# Shaping a nanobody against a fungal membrane protein

The target was an integral membrane protein from the Dikarya, a group of fungi. The site considered here comprised a short helix, its flanking loops and a loop from further along the chain.

Target sequence: MPLSHSVVLRLAATAIATTSVGFGVNAILRPDHALTFFEFHPPTSVLDKQMVDSLMAIYGVRDIFMGAAIYAASYFGTRSTLGWILIAASGVAFADGFVCWTHGQGHWNHWGYAPMIAVAGSLLLGVFDRL

Starting nanobody (VHH): QVQLQESGGGLVQPGGSLRLSCAASGTGSLSSIVGWYRQAPGKERELVASILRSGYALYAESVEGRFTISRDNVKNTLYLQMNSLKPEDTAMYYCRDFGTDSWGQGTQVTVSS

Here is the predicted structure of the unmutated complex.
């Protein structure tokens, strides 16, 4: 059986999608907690808090979308579709880490797992099927 | 989870100083973001200062220049040095760990002549 057809990869994609939805819900419902993943200072003024909470909610909806897209690709799409979506999701995690790195810290919360998502996507595309 | 215990509050004259401590215990250490809140009688709880694991701190405008937040990651303790205290600083002070969403029970600070 080629590595790209592994049931384990489809289970992993489901776990990634569920985690993404969870981060999204957390950002909407608990924005102060969600800030700890990026290691950003909580705002001290009412106006800044309103803006940060709104931006965190907008971000959270996009994480839910990403999870929903992975679910849809896993159940209704092709391995190639799912693979490219996971590679794109890995790109998001690397970008998140880069933003945190320019802030001075928090980047390992993202770069610690981003390569694993990229490997899963590459496996689904068949890059390592000769193994 | 993390359990937080504040100490160091008390009664002080205007212009005086106090140092608050918040000791963390339990199964984990202080998270990447921790801070101090205060709640004056009849007011909403407000964030006074926060500090990252790296030591980078941010302050509410009303206390900047007078208060200093610090953390000791080895001792799992958060500190708030309060100088040049004013009567309007009178409040119950709480420490919060943003990662576990944990709160201490609070310590009373009263600034009165």
């Amino acid at each position: 059986m080629p590595l790209s057809h592994s049931v384990v990869l489809r289970l992993a994609a489901t776990a990634i999608a569920t985690t993404s939805v969870g981060f999204g819900v957390n950002a909407i419902l608990r924005p102060d907690h969600a800030l700890t993943f990026f290691e950003f200072h909580p705002p001290t003024s009412v106006l800044d808090k309103q803006m940060v909470d709104s931006l965190m909610a907008i971000y959270g909806v996009r994480d839910i979308f990403m999870g929903a897209a992975i679910y849809a690709a896993s159940y209704f799409g092709t391995r190639s579709t799912l693979g490219w979506i996971l590679i794109a999701a890995s790109g998001v995690a690397f970008a998140d880490g880069f933003v945190c790195w320019t802030h001075g810290q928090g980047h390992w919360n993202h770069w610690g797992y981003a390569p694993m998502i990229a490997v899963a996507g590459s496996l689904l595309l068949g890059v390592f099927d000769r193994l | 989870q993390v359990q937080l215990q504040e100490s160091g509050g008390g009664l002080v004259q205007p212009g005086g100083s106090l140092r608050l401590s918040c000791a963390a215990s339990g199964t984990g250490s202080l998270s990447s973001i921790v801070g101090w809140y205060r709640q004056a009688p009849g007011k909403e709880r407000e964030l006074v200062a926060s500090i990252l694991r790296s030591g980078y701190a941010l302050y509410a405008e009303s206390v900047e220049g007078r208060f200093t937040i610090s953390r000791d990651n080895v001792k799992n303790t958060l500190y708030l040095q309060m100088n040049s205290l004013k009567p309007e600083d009178t409040a119950m002070y709480y420490c919060r760990d943003f990662g576990t969403d944990s709160w201490g029970q609070g310590t009373q600070v009263t600034v009165s002549s």

All structures and effects on binding were a computational model's presumably reasonable guesses, not measurements. Residues are numbered sequentially along each chain, without an antibody numbering scheme. Each step mutated the parent sequence, meaning the best binder so far.

## CDR2 and CDR3 at the edges of the site

In step 1, Arg53Ser+Ala57Pro gave a greatly improved predicted affinity. The starting nanobody could not be placed reliably on the target, whereas this variant could, with Ser53 grazing target Glu39 and Gln105, and Pro57 grazing target His41. Such light contacts hardly explained the gain. Proline may have stiffened CDR2, or removing the long arginine may have made room. Both mutations were carried forward.

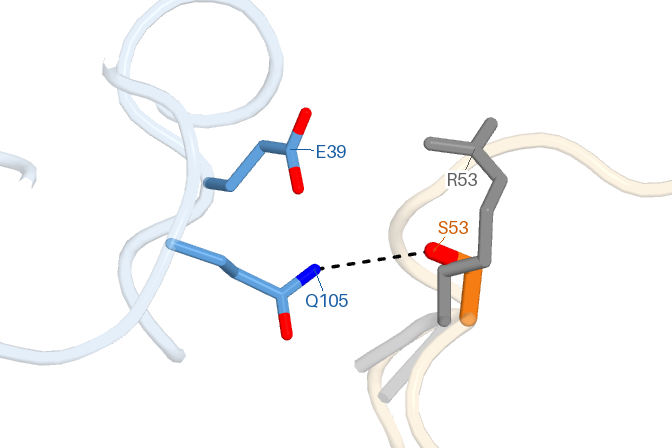
Arg53Ser beside target Glu39 and Gln105, with the old side chain gray, the new one orange and target residues blue. Dashes in these pictures mark polar contacts in a single prediction; a bond that most other predictions lack is treated as absent in the text.

In step 2, Phe98Leu+Asp101Glu reduced modelled target engagement. In CDR3, Phe98 had rested against target Asp32 and Pro42, but the smaller leucine reached only Pro42. Glu101 lay against target His33, where aspartate had skimmed target Arg30. Target Pro42 also exchanged its contact with binder Ile33 for one with binder Ser50. Losing the aromatic ring may have outweighed the new contacts, and the parent sequence stayed.

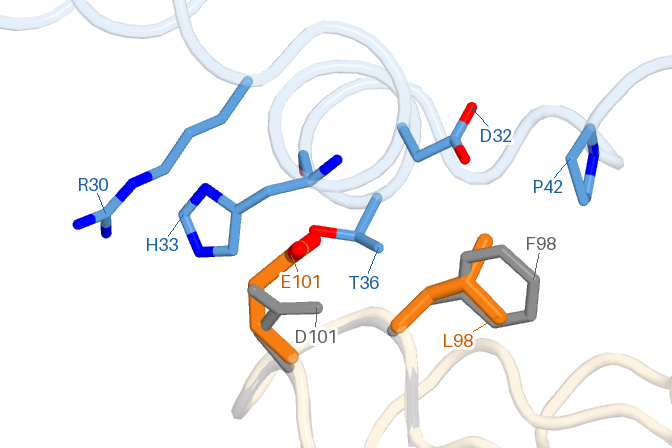
Phe98Leu+Asp101Glu near target Arg30, Asp32, His33 and Pro42.

## The surface around target His41 and Pro42

In step 3, Ile33Leu+Pro57Ala had a strongly unfavorable predicted effect on binding. Ile33, in CDR1, had nestled among target Leu35, Thr36, Glu39 and Pro42, while Pro57 had brushed target His41. The variant had no dependable placement and was dropped. Leucine branches further from the backbone than isoleucine and may have fitted poorly, while alanine may have loosened CDR2.

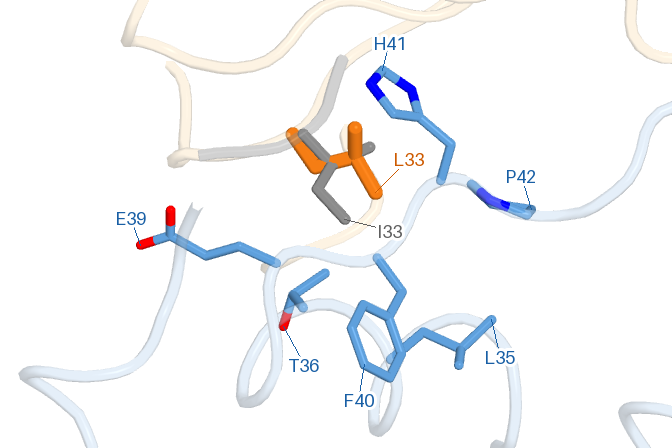
Ile33Leu among target Leu35, Thr36, Glu39 and Pro42.

After Leu58Arg+Phe98Arg in step 4, the interface was predicted to be much less stable. Leu58 had leaned on target His41, and Phe98 on target Asp32 and Pro42. Although Arg98 might in principle have paired with that aspartate, no convincing complex formed. Long, charged side chains perhaps suited these packing positions poorly, and neither was kept.

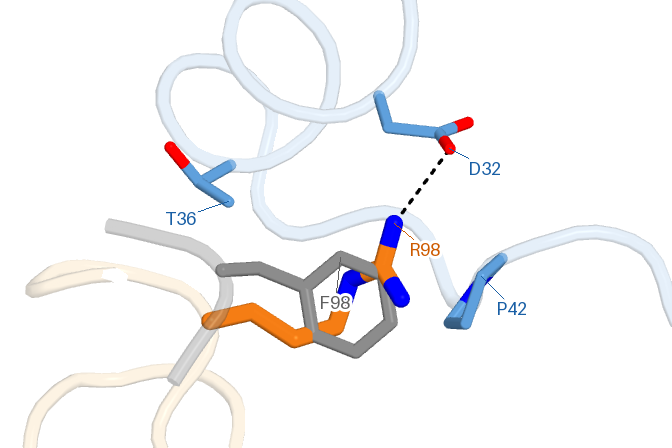
Phe98Arg beside target Asp32, Thr36 and Pro42.

Introduced in step 5, Ile33Val+Leu58Tyr severely compromised the expected affinity. Valine shortened the side chain facing the target helix, and tyrosine put a bulky ring where leucine had met target His41. The binder's position became uncertain, leaving no contacts to separate the two effects. The pair was discarded.

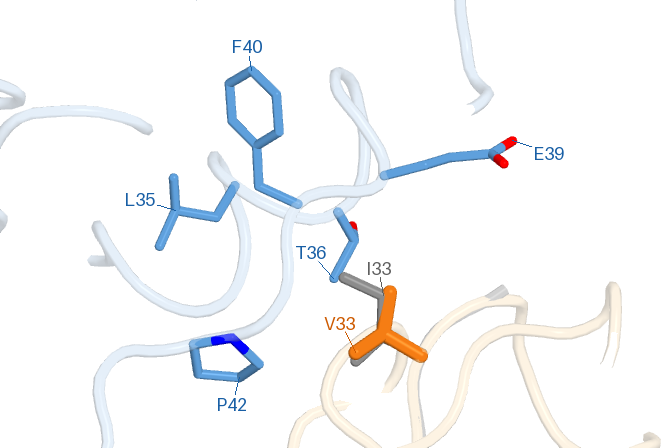
Ile33Val facing target Leu35, Thr36, Glu39 and Pro42.

In step 6, Ile33Val+Pro57Ala lowered predicted engagement and was also set aside. Val33 still met target Thr36, Glu39 and Pro42 but no longer reached Leu35, while Ala57 grazed target His41 as proline had. Binder Asp101 gained a salt bridge to target Arg30, and binder Arg96 lost its packing against target Asp32. This variant differed from that of step 3 only at position 33, so alongside Ala57, valine was better tolerated than leucine, possibly because it shares isoleucine's branching.

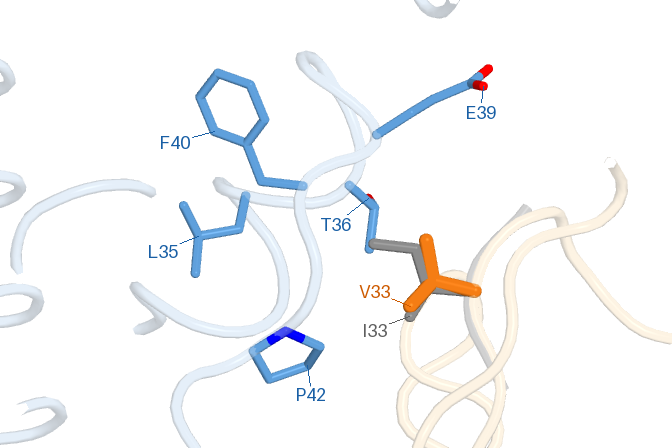
Ile33Val with target Leu35, Thr36, Glu39, Phe40 and Pro42.

## Polar contacts and their neighbors in CDR2 and CDR3

For Ser54Arg+Pro57Leu+Arg96Lys in step 7, the computed effect on binding was very unfavorable. Ser54 had hydrogen-bonded to target Gln105, Pro57 had sat near target His41, and Arg96 had formed a salt bridge with target Asp32. No reliable arrangement remained, and the mutations were dropped. Lysine kept the charge but lacked arginine's flat guanidinium group, although added bulk in CDR2 could equally have been responsible.

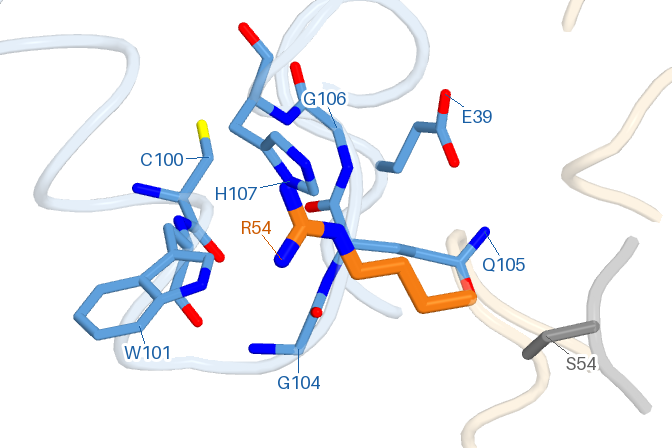
Ser54Arg, overlaid on the parent's pose, near target Glu39, Gln105 and His107.

With Arg96Tyr+Gly99Glu in step 8, the modelled interface was far less stable. Tyrosine could not reproduce the salt bridge to target Asp32. Glutamate added a side chain and a negative charge where the glycine backbone had hydrogen-bonded to target His33. Either change could explain why the binder found no clear position, and neither was retained.

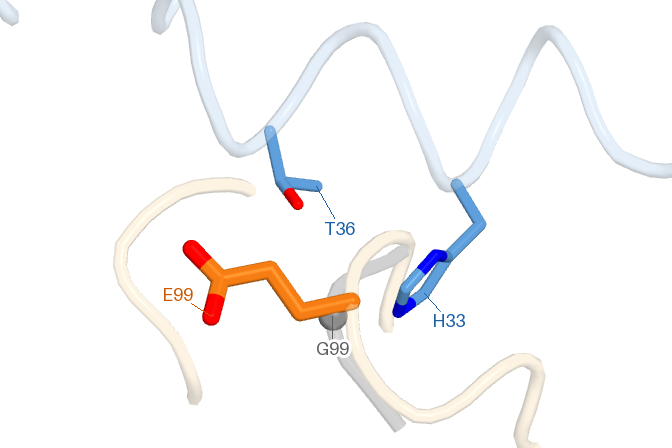
Gly99Glu, overlaid on the parent's pose, beside target His33 and Thr36.

In step 9, Leu52Tyr+Tyr56Arg gave a much poorer predicted affinity. Leu52 had packed against target His41 and Gln105, while Tyr56 had met His41 through both packing and a backbone hydrogen bond. The variant could not be docked with confidence, perhaps because of crowding at position 52 or the new charge at 56. The parent sequence stood.

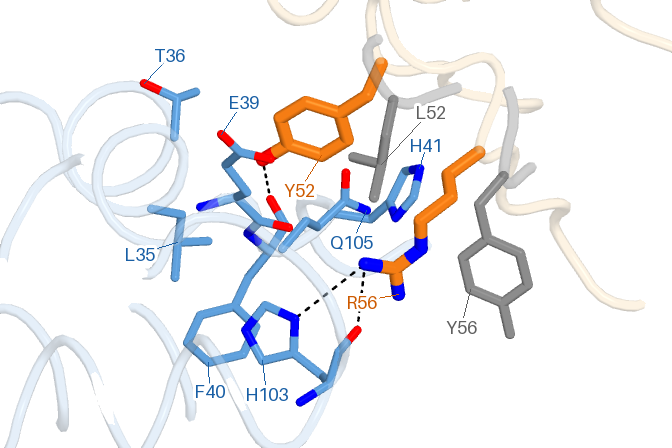
Leu52Tyr+Tyr56Arg near target Glu39, His41 and Gln105.

In step 10, Tyr56Asn+Phe98Trp left predicted engagement comparable to that of the parent sequence. Asn56 gave up the packing against target His41 but preserved the backbone hydrogen bond, and Trp98 covered target Asp32 and Pro42 as phenylalanine had. Framework Ala60 lost touch with target Thr44. The tyrosine ring thus seemed dispensable and a larger aromatic at 98 acceptable, though opposing effects may have cancelled. The pair was not adopted.

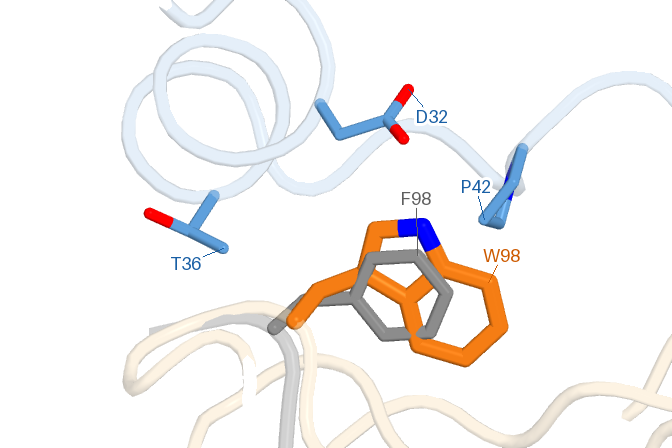
Phe98Trp beside target Asp32, Thr36 and Pro42.

In step 11, Gly99Leu+Asp101Gly was highly unfavorable for computed binding. Gly99 had bonded through its backbone to target His33, and Asp101 had only skimmed target Arg30. The variant lacked a credible placement and was dropped. As in step 8, replacing glycine may have crowded the target helix or distorted CDR3, but the second mutation left this uncertain.

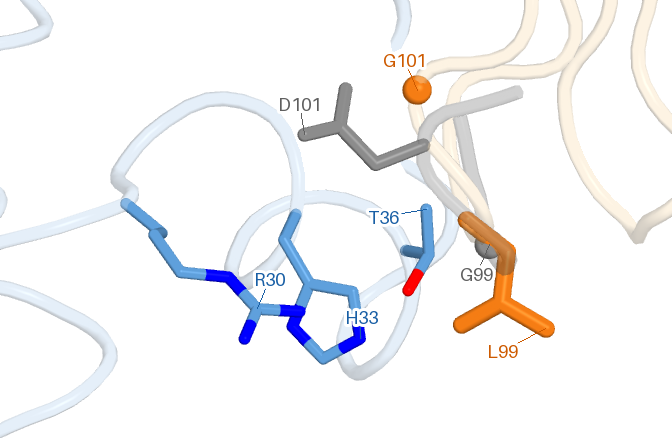
Gly99Leu+Asp101Gly near target Arg30, His33 and Thr36.

After Leu58Asn+Asp101Tyr in step 12, the interface was predicted to be more stable. Asn58 maintained the packing against target His41, while Tyr101 lay against target Arg30 and His33, where aspartate had hardly made contact. Aromatic rings pair well with the flat groups of arginine and histidine, making tyrosine a plausible contributor, although it was not tested alone. Both mutations entered the parent sequence.

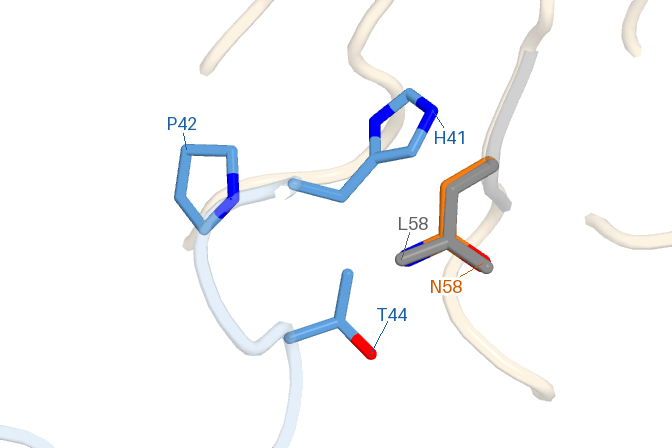
Leu58Asn beside target His41, Pro42 and Thr44.

## From the target helix across to Gln105

Introduced in step 13, Ile33Tyr+Tyr56Asp+Tyr101Trp sharply weakened the expected affinity. A large ring replaced the isoleucine between the target's helix and Pro42, a negative charge appeared beside target His41, and the ring against target Arg30 and His33 grew. No trustworthy complex emerged, and none of the mutations was kept. Overfilling the space at position 33 was one possible cause.

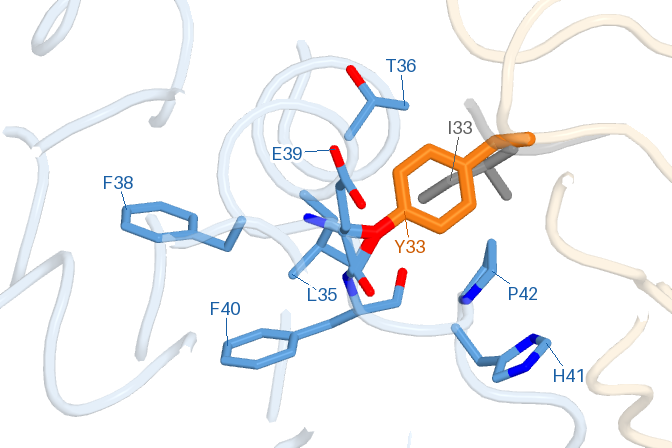
Ile33Tyr among target Leu35, Thr36, Glu39 and Pro42.

In step 14, Ser54Leu+Tyr56Ala+Thr100Ser improved modelled engagement. Leu54 packed against target Gln105 in place of serine's hydrogen bond, while binder Ser53 gained a hydrogen bond to that glutamine and binder Leu52 reached target Glu39. Ala56 kept only the backbone bond to target His41, and position 100 made no consistent contact before or after. A closer fit of CDR2 may have explained the gain. All three mutations were carried forward.

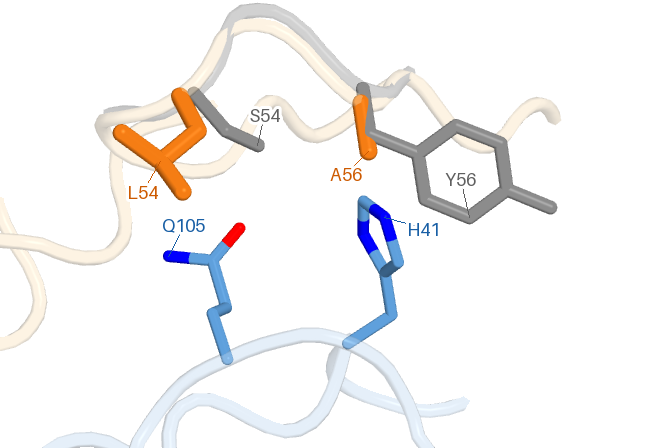
Ser54Leu+Tyr56Ala beside target His41 and Gln105.

For Ile33Asn+Asn58Ile in step 15, the predicted effect on binding was markedly unfavorable. Asparagine brought a polar amide to the spot beside target Leu35 and Pro42, where burial without hydrogen bonds would probably be costly. Isoleucine changed the shape presented to target His41. The binder no longer had a well-defined position, and both mutations were dropped.

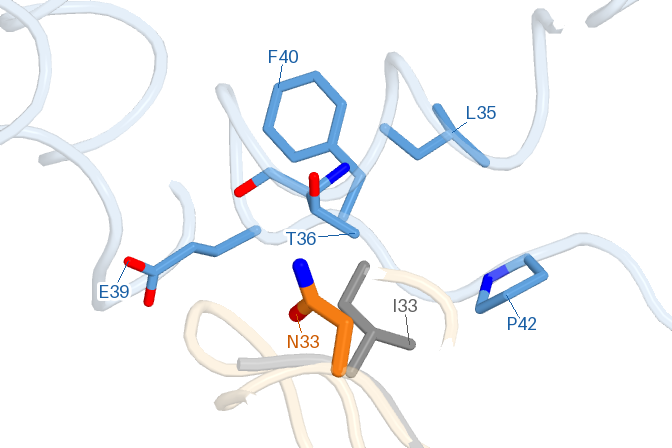
Ile33Asn, overlaid on the parent's pose, among target Leu35, Thr36, Glu39 and Pro42.

With Ser50Leu+Asn58Thr in step 16, the computed interface was much less stable. Both positions had faced target His41, Ser50 through a hydrogen bond and Asn58 through packing. Leucine added bulk and removed a hydroxyl, while threonine branched close to the backbone, like isoleucine in the previous step. Either might explain why the variant could not be placed reliably, and the parent sequence was retained.

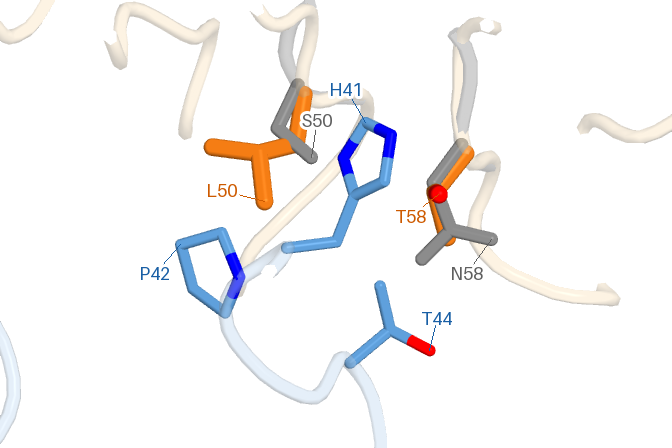
Ser50Leu+Asn58Thr, overlaid on the parent's pose, near target His41, Pro42 and Thr44.

## The whole interface

The best design came from step 14 and carried Arg53Ser+Ser54Leu+Tyr56Ala+Ala57Pro+Leu58Asn+Thr100Ser+Asp101Tyr. It was predicted to bind far better than the starting nanobody, with moderate confidence in its interface.

Final sequence: QVQLQESGGGLVQPGGSLRLSCAASGTGSLSSIVGWYRQAPGKERELVASILSLGAPNYAESVEGRFTISRDNVKNTLYLQMNSLKPEDTAMYYCRDFGSYSWGQGTQVTVSS

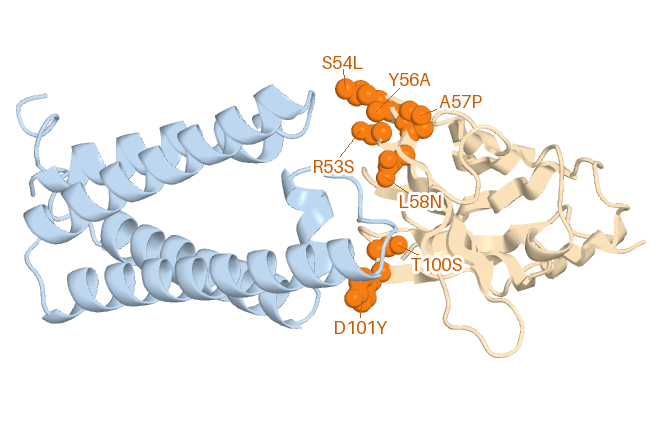
The final complex, with the target pale blue, the binder pale orange and side chains that differ from the start as orange spheres.

The predictions favored isoleucine at binder position 33, against target Leu35, Thr36, Glu39 and Pro42. In CDR3, they favored Arg96 for its salt bridge to target Asp32, an aromatic ring at 98, glycine at 99 beside target His33, and Tyr101, which in the final model covered target Arg30, Asp32 and His33 and hydrogen-bonded to Asp32.

In CDR2, the preferred arrangement retained Pro57 and surrounded target His41 with hydrogen bonds from Ser50 and the Ala56 backbone, plus packing from Leu52 and Asn58. Small, polar Ser53 and nonpolar Leu54 met target Gln105, while framework Leu47 and Ala60 rested against target Thr44.

Because mutations always came in groups, the cautions remained tentative. The predictions argued against replacing binder Ile33, Pro57, Arg96 or Gly99, adding bulk at 50 or 52, placing charge at 56 or 58, and giving up the aromatic ring at 98.